Target, the bacterial UPF0235 protein MAA8898_03561: MTLPDLSDLATPGTTFDVRVTPKAARNEIRRDATGLRVSVTTVPEGGKATAAVIKLLAKAIGVPKSRIDLVRGETSRDKVFRITD

Starting minibinder: MSEKELMARILRNIIYALLDIDDVMDEIFEELLSRASSEEARREIRRIKSIYSSYEDRPMDAVGRLYRRVKAQ

A model of the two together, with the target as the first chain:
Amino acid sequence: MTLPDLSDLATPGTTFDVRVTPKAARNEIRRDATGLRVSVTTVPEGGKATAAVIKLLAKAIGVPKSRIDLVRGETSRDKVFRITD
Amino acid sequence: MSEKELMARILRNIIYALLDIDDVMDEIFEELLSRASSEEARREIRRIKSIYSSYEDRPMDAVGRLYRRVKAQ
């Protein structure tokens, strides 16, 4: 699997918006002028989709999963994440 | 390809490999929790998972920092 290089987001304190599509055909990240779009094959229930999104973001950004906090949108497809130190 | 490009590619592959292993470990912990016969066993499995997660963070952070340094050259 080849994800875009999002290492420019790795600076602690960085926040970014993500539009999440759960139950997708494949895991992927797209970055365009409107922001980040993350698709995961995982179901949305029980926080599973959010966990899958964090795993993909960790790969693309190059930081541990523990450095990626969900700060808004716990029950929404429109989420805001923050990179912590 | 240049030495810089080769190093960046190797480091990115290591990042992917570390997180792929973490996916397998997550699946193993889920299976262990589903088979646990007591709340005591579940607590111990969660404790071990927490320990594993903290070990994974260090090499992942180190490789990620090195990758970004190489890319910035």

The site joined the target's N-terminal stretch, Met1 to Ala10, with the region from Lys55 to Arg67. There, a helix bearing Lys55, Ala58 and Lys59 ran into a loop, Gly62 to Pro64, followed by the helical Lys65, Ser66 and Arg67. The binder met this largely basic surface with two helices, the first contributing residues between Arg12 and Asp26, the second between Asp57 and Lys71.

All structures and outcomes here were computational, with binding predicted and never measured. Each step mutated the parent sequence, meaning the best design up to that point, and was compared with it.

## Step 1: positions 22 and 57

The pair p.Asp22His/p.Asp57Ile was disfavored by the calculation and dropped. Binder Asp22 had formed a salt bridge with target Lys65, while binder Asp57 had rested on target Pro64 and hydrogen-bonded to Ser66. Both replacements only grazed the target. Removing acids beside a basic surface was a plausible cause, although their separate costs could not be told apart.

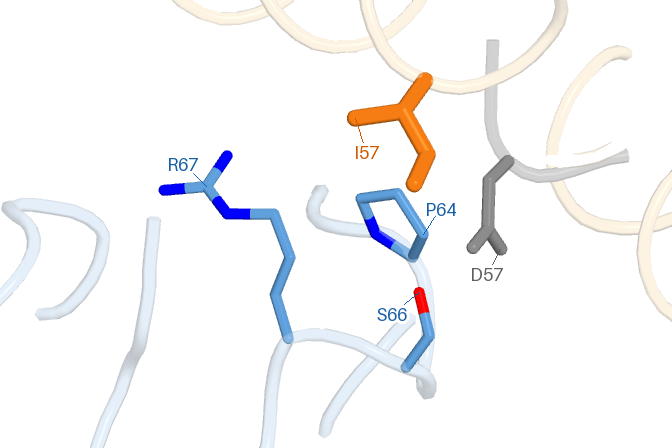
Close-up of p.Asp57Ile by target Pro64, Ser66 and Arg67, with the old side chain gray, the new one orange and target residues blue. The close-ups each come from a single predicted structure, whose polar contacts are dashed; the text follows the consensus of the predictions, so the two can differ.

## Step 2: positions 57 and 68

With p.Asp57Phe/p.Arg68Asn, predicted binding was far weaker, and the parent sequence stayed. No reliable placement of the binder emerged. In the parent, binder Arg68 had lain against target Ser7 and Ala10 and hydrogen-bonded to the Gly62 backbone. Asparagine was probably too short for that role, and phenylalanine could not supply the hydrogen bond from binder position 57 to target Ser66.

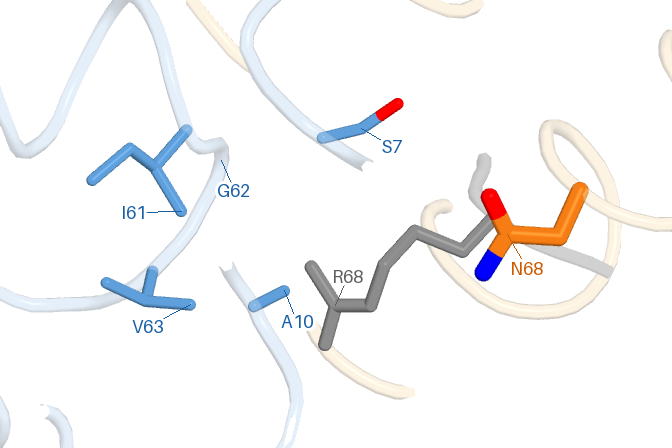
Close-up of p.Arg68Asn with target Ser7, Ala10, Gly62 and Val63.

## Step 3: positions 20 and 23

The mutations p.Asp20Glu/p.Asp23Glu were predicted to be beneficial and entered the parent sequence. The old aspartates had formed salt bridges with target Lys59 and Lys55, respectively, yet Glu20 held no lasting contact and Glu23 merely brushed target Met1 and Asn27. Binder Ile15, Tyr16 and Leu19 gained packing on target Lys59, Leu3 and Met1, but other contacts disappeared. These exchanges did not clearly explain the gain.

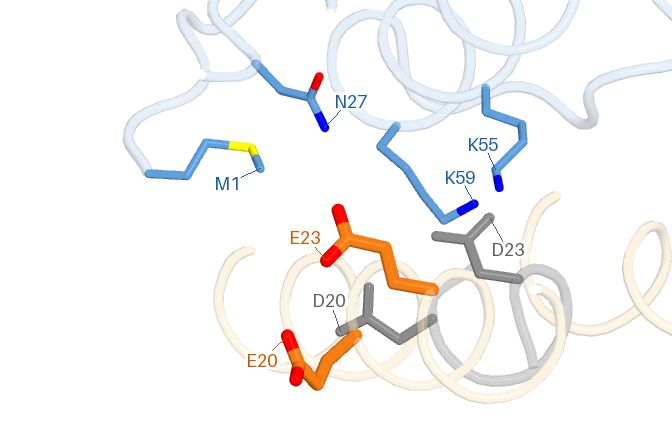
Close-up of p.Asp20Glu/p.Asp23Glu with target Met1, Asn27, Lys55 and Lys59.

## Step 4: position 19

On its own, p.Leu19His was predicted to stabilize the complex, and it was carried forward. Leucine, on the binder's first helix, had packed against target Met1, Leu3 and Lys59. The binder shifted, and histidine settled on target Ala58 and Lys59, hydrogen-bonding to the backbone of Ala58 and Val63. Binder Arg12 also regained a salt bridge with target Asp5. A compact polar ring seemed to suit the helix end, where backbone groups are available that leucine's side chain cannot hydrogen-bond to.

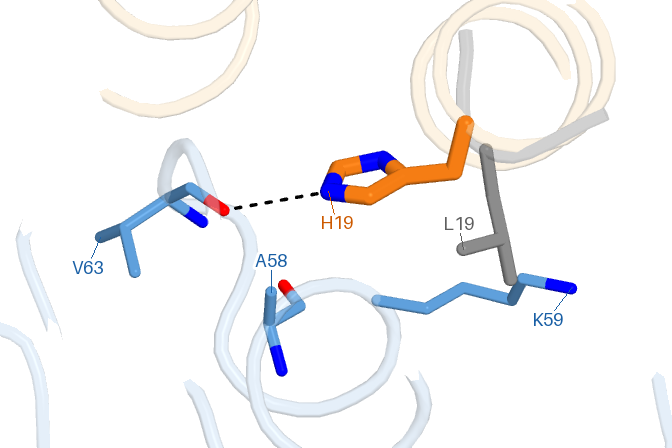
Close-up of p.Leu19His with target Ala58, Lys59 and Val63, the old binder laid onto the new pose.

## Step 5: position 20

The reversion p.Glu20Asp was predicted to be neutral and was not retained. In the shifted pose, binder Glu20 had formed a salt bridge with target Lys59, and aspartate did likewise, although binder Glu23 lost its link to that lysine. Either length of acid apparently served at position 20.

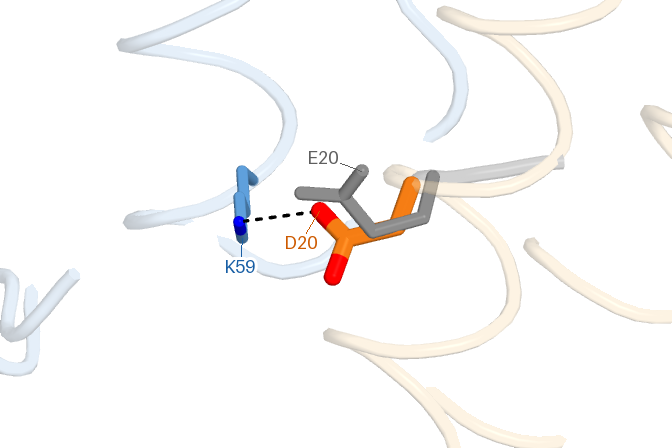
Close-up of p.Glu20Asp with target Lys59.

## Step 6: positions 57 and 60

The calculation strongly disfavored p.Asp57Glu/p.Met60His, leaving the parent sequence unchanged. Both new side chains still lay on target Pro64, and Glu57 kept the hydrogen bond to target Ser66. The losses were on the other helix: binder His19 released the target backbone, and binder Asp22 parted from target Lys65. A changed fit around the proline may have spread across the interface.

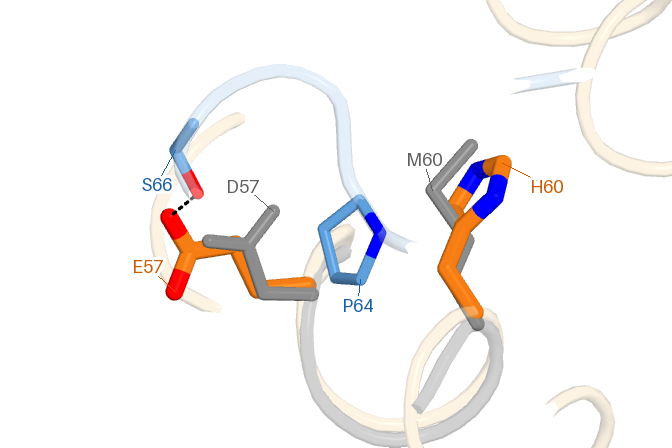
Close-up of p.Asp57Glu/p.Met60His with target Pro64 and Ser66.

## Step 7: positions 12 and 19

The combination p.Arg12Tyr/p.His19Asn was predicted to be highly deleterious and was discarded. The binder could not be placed with confidence. Its Arg12 had paired with target Asp5 and hydrogen-bonded to the backbone of Leu3 and Pro4. Tyrosine lacked that positive charge, and asparagine offered less surface than histidine to target Ala58 and Lys59. Either could have been responsible.

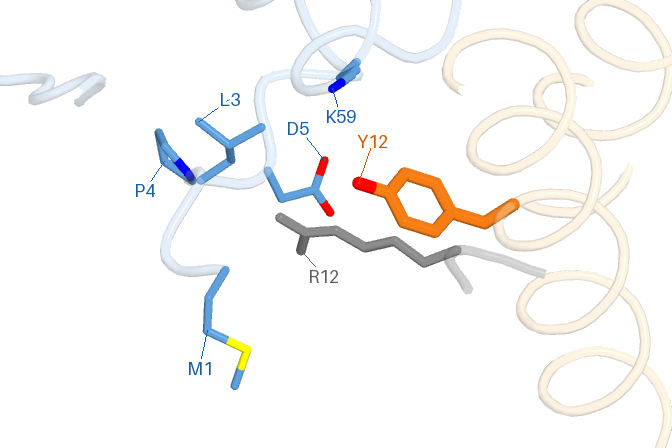
Close-up of p.Arg12Tyr with target Leu3, Pro4 and Asp5.

## Step 8: positions 15 and 16

After p.Ile15Val/p.Tyr16Phe, predicted binding was essentially unchanged, so the parent sequence stood. The shorter valine made only glancing contact with target Gly62, on which isoleucine had packed. Phenylalanine kept tyrosine's contact with target Lys59 and added Leu3. The tyrosine hydroxyl looked dispensable, though a small gain and loss could have cancelled.

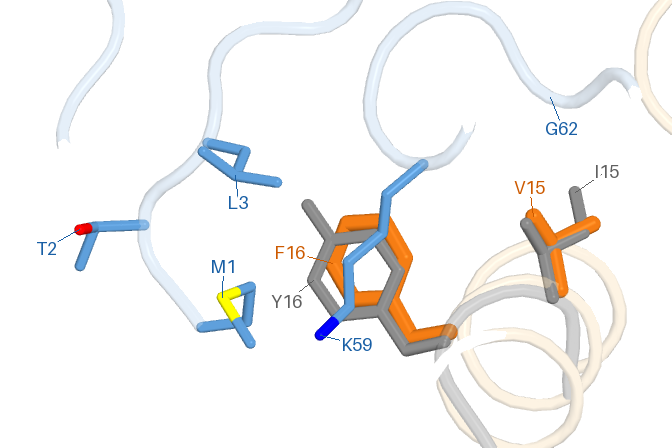
Close-up of p.Ile15Val/p.Tyr16Phe with target Leu3, Lys59 and Gly62.

## Step 9: positions 16 and 19

Together, p.Tyr16Gln/p.His19Trp were predicted to destabilize the complex and were set aside. Glutamine left target Lys59 for hydrogen bonds to the Met1 and Leu3 backbone. Tryptophan spread over target Met1, Leu3, Lys55, Leu56 and Lys59 but lacked histidine's backbone bonds. The binder moved, breaking the salt bridges from its Arg12 and Glu20 while forming others. The bulky ring may have bought its packing at the expense of the overall fit.

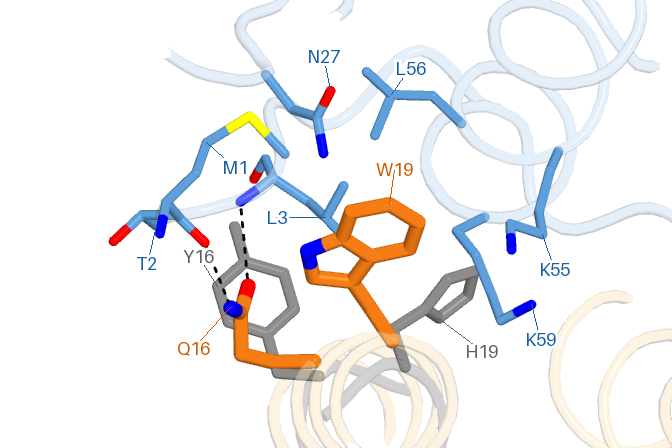
Close-up of p.Tyr16Gln/p.His19Trp with target Met1, Leu3, Lys55, Leu56 and Lys59, the old binder laid onto the new pose.

## Step 10: position 16

The single mutation p.Tyr16His made no appreciable difference to predicted binding and was not adopted. Histidine lay against target Lys59 as tyrosine had, although binder Ile15 and Glu23 lost contacts. Together with the phenylalanine variant, this suggested that various flat rings could cover the lysine's hydrocarbon stem.

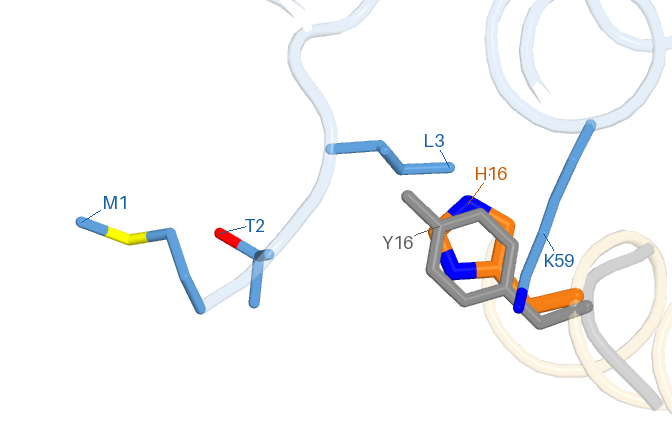
Close-up of p.Tyr16His with target Leu3 and Lys59.

## Step 11: position 64

Predicted binding was weaker with p.Gly64Trp, and glycine remained. This residue of the binder's second helix had scarcely reached target Gly62. Tryptophan packed against target Ala10, Val63, Pro64 and Arg67, but the pose changed and binder Arg12 lost its hold on target Leu3, Pro4 and Asp5. Glycine's small size probably allowed a close approach to the loop that tryptophan obstructed.

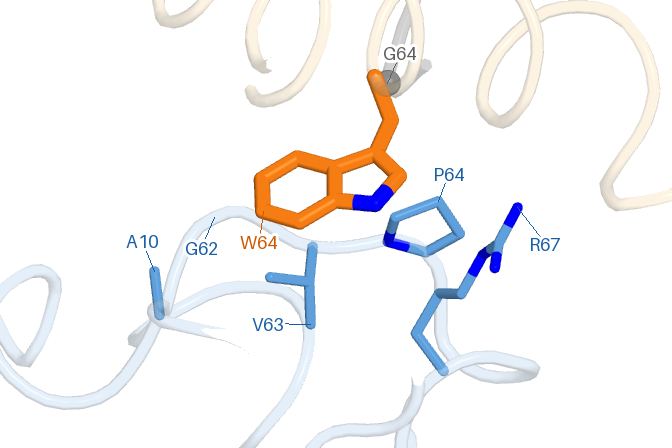
Close-up of p.Gly64Trp with target Ala10, Gly62, Val63, Pro64 and Arg67, the old binder laid onto the new pose.

## Step 12: positions 20 and 68

The pair p.Glu20Arg/p.Arg68Pro was predicted to destabilize the complex severely and went no further. Arginine put a positive charge where the binder had paired with target Lys59, and found no stable partner. Proline retained only a faint contact with target Ser7, giving up Ala10 and the Gly62 backbone bond. Charge repulsion, lost contacts and proline's tendency to break helices were all plausible contributors.

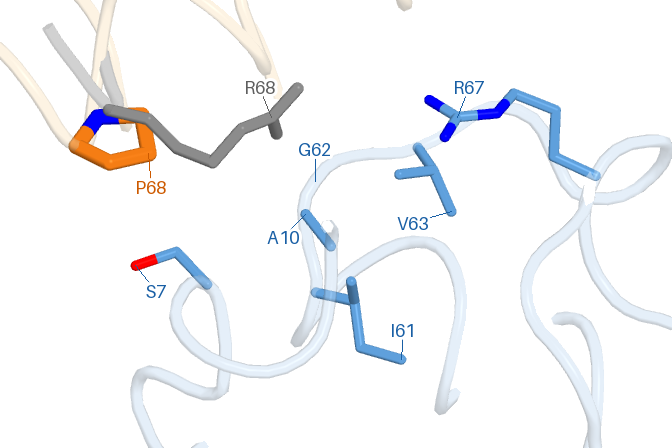
Close-up of p.Arg68Pro with target Ser7, Ala10, Gly62 and Arg67.

## Step 13: positions 56 and 61

The calculation favored p.Glu56Ala/p.Asp61Glu, which became part of the parent sequence. Binder position 56 had no persistent target contact before or after. Glu61 preserved aspartate's packing on target Pro64 and salt bridge with Arg67, and also lay along that arginine. Longer reach may have helped, as may alanine's preference for helices, but neither mutation was tested alone. The gain came even though binder His19 lost its bond to target Ala58.

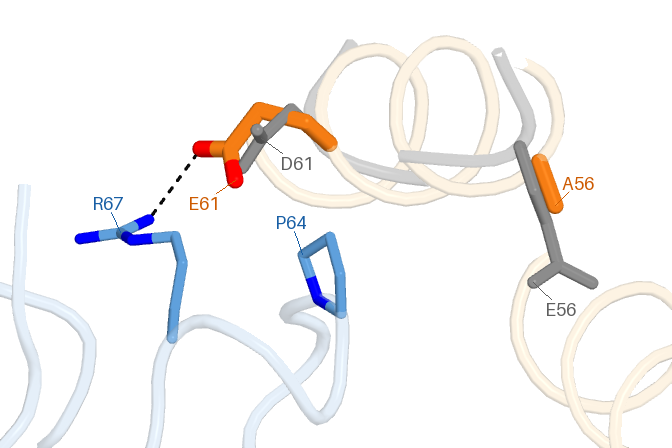
Close-up of p.Glu56Ala/p.Asp61Glu with target Pro64 and Arg67.

## Step 14: positions 22 and 60

The mutations p.Asp22Glu/p.Met60Ala were predicted to be deleterious and were not kept. Despite its unchanged charge, Glu22 did not sustain the salt bridge with target Lys65, and binder Glu23 lost target Lys59. Alanine still touched target Pro64, but with less surface to offer than methionine. Acid length, reduced packing or both could have mattered.

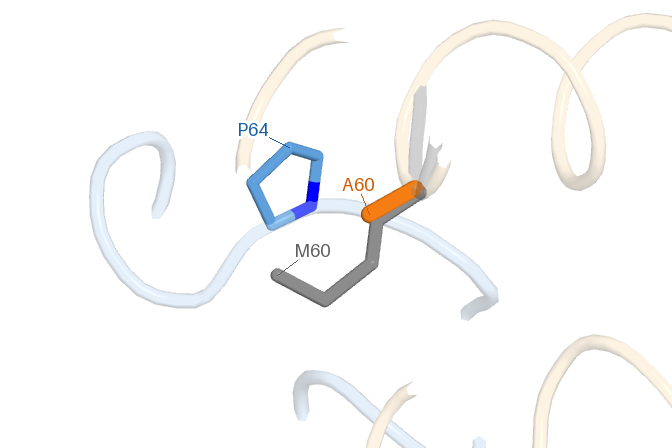
Close-up of p.Met60Ala with target Pro64.

## Step 15: positions 12 and 19

For p.Arg12Lys/p.His19Tyr, predicted binding was much weaker, and the parent sequence was retained. Lysine gave up arginine's hydrogen bond to the target Pro4 backbone and hardly met Asp5. Tyrosine kept the packing on target Ala58 and Lys59 and added backbone bonds to Val63 and Lys65, while binder Ile15 and Glu23 lost contacts. These changes did not readily account for so large a penalty.

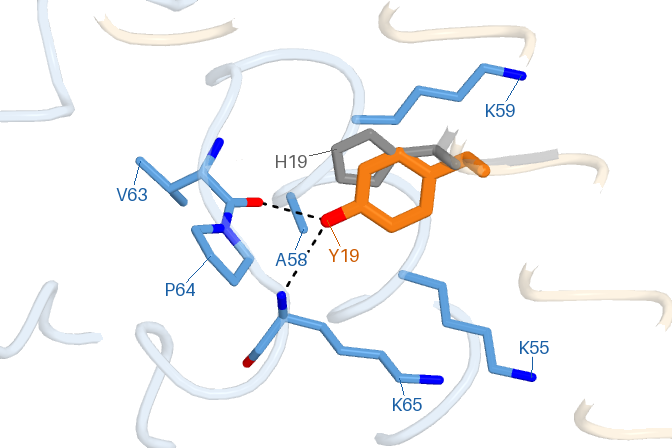
Close-up of p.His19Tyr with target Ala58, Lys59, Val63 and Lys65.

## Step 16: position 57

The calculation was indifferent to p.Asp57Asn, so aspartate stayed. Asparagine reproduced the packing on target Pro64 and the hydrogen bond to Ser66, and binder His19 recovered its bond to target Ala58. Size and hydrogen bonding therefore seemed more important than charge at binder position 57.

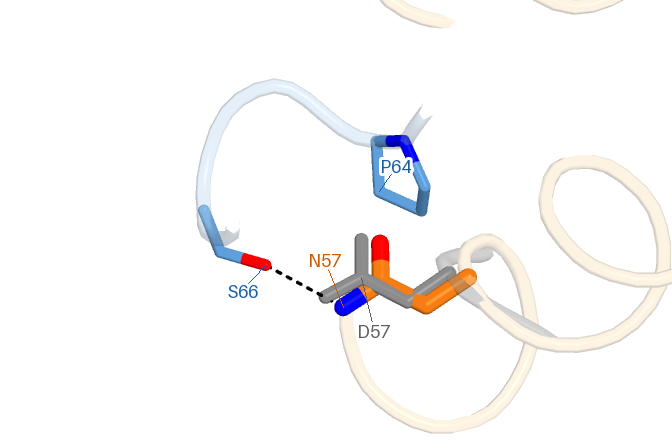
Close-up of p.Asp57Asn with target Pro64 and Ser66.

## Step 17: position 12

Alone, p.Arg12Lys was predicted to be neutral and was not carried forward. As in step 15, the bond to target Pro4 vanished, contact with Asp5 became marginal, and binder Ile15 left target Gly62. Since these losses were tolerated, the earlier penalty pointed to Tyr19, alone or combined with Lys12, perhaps because its larger ring fitted poorly.

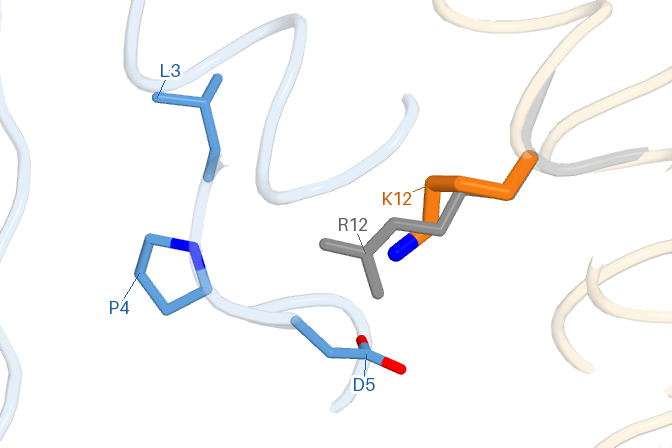
Close-up of p.Arg12Lys with target Leu3, Pro4 and Asp5.

## Step 18: positions 16 and 60

The pair p.Tyr16Arg/p.Met60Val was disfavored by the calculation and rejected. Tyrosine had packed on target Lys59 and, in this parent, hydrogen-bonded to the Leu3 backbone; arginine only skimmed the like-charged lysine. Valine kept methionine's contact with target Pro64 and added Val63. The contacts made Arg16 the likelier cause, although valine's poor helix propensity could have contributed.

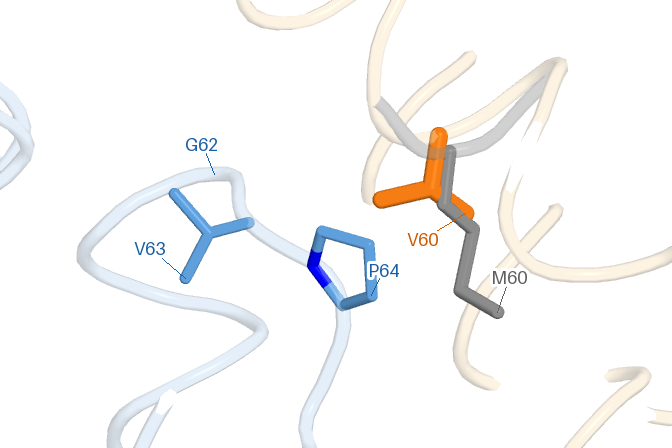
Close-up of p.Met60Val with target Gly62, Val63 and Pro64.

## The final design and the target's preferences

The best design came from step 13 and carried p.Leu19His/p.Asp20Glu/p.Asp23Glu/p.Glu56Ala/p.Asp61Glu. Its interface was modelled with confidence, and its predicted binding was far stronger than at the start.

Final sequence: MSEKELMARILRNIIYALHEIDEVMDEIFEELLSRASSEEARREIRRIKSIYSSYADRPMEAVGRLYRRVKAQ

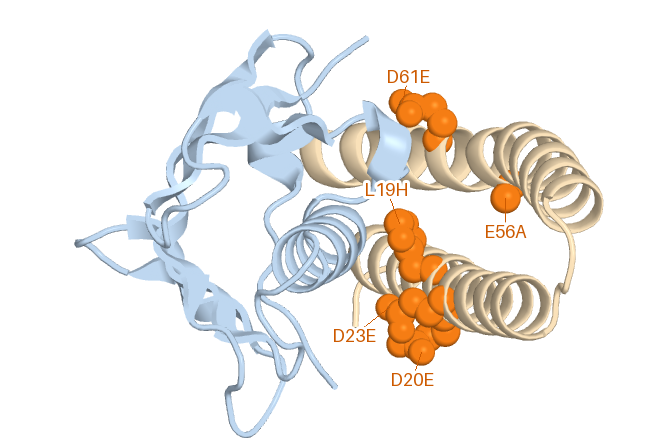
The whole final complex, target pale blue and binder pale orange, with side chains that differ from the start as orange spheres.

The predictions favored acids facing the target's basic residues: binder Glu20 (or aspartate) and Glu23 toward Lys59, Asp22 toward Lys65, and Glu61 toward Arg67. Histidine was the preferred residue at binder position 19, against target Ala58 and Lys59, with an aromatic ring at 16. Around target Pro64, the calculations supported aspartate or asparagine at 57 and retaining Met60, though that methionine was never changed alone. Near the target's N-terminus, they accepted arginine or lysine at 12 and supported keeping Arg68. Binder Asp26, paired with target Lys55 and Lys65, and binder Tyr67 and Lys71, beside target Asp5, contributed contacts but went untested.

The predictions argued against tryptophan at binder position 64 and, less directly because the mutations came in pairs, against larger rings at 19, arginine near target Lys59, hydrophobic residues at 57 and proline at 68. Extra contacts from a bulky side chain were not rewarded when they disturbed the rest of the interface.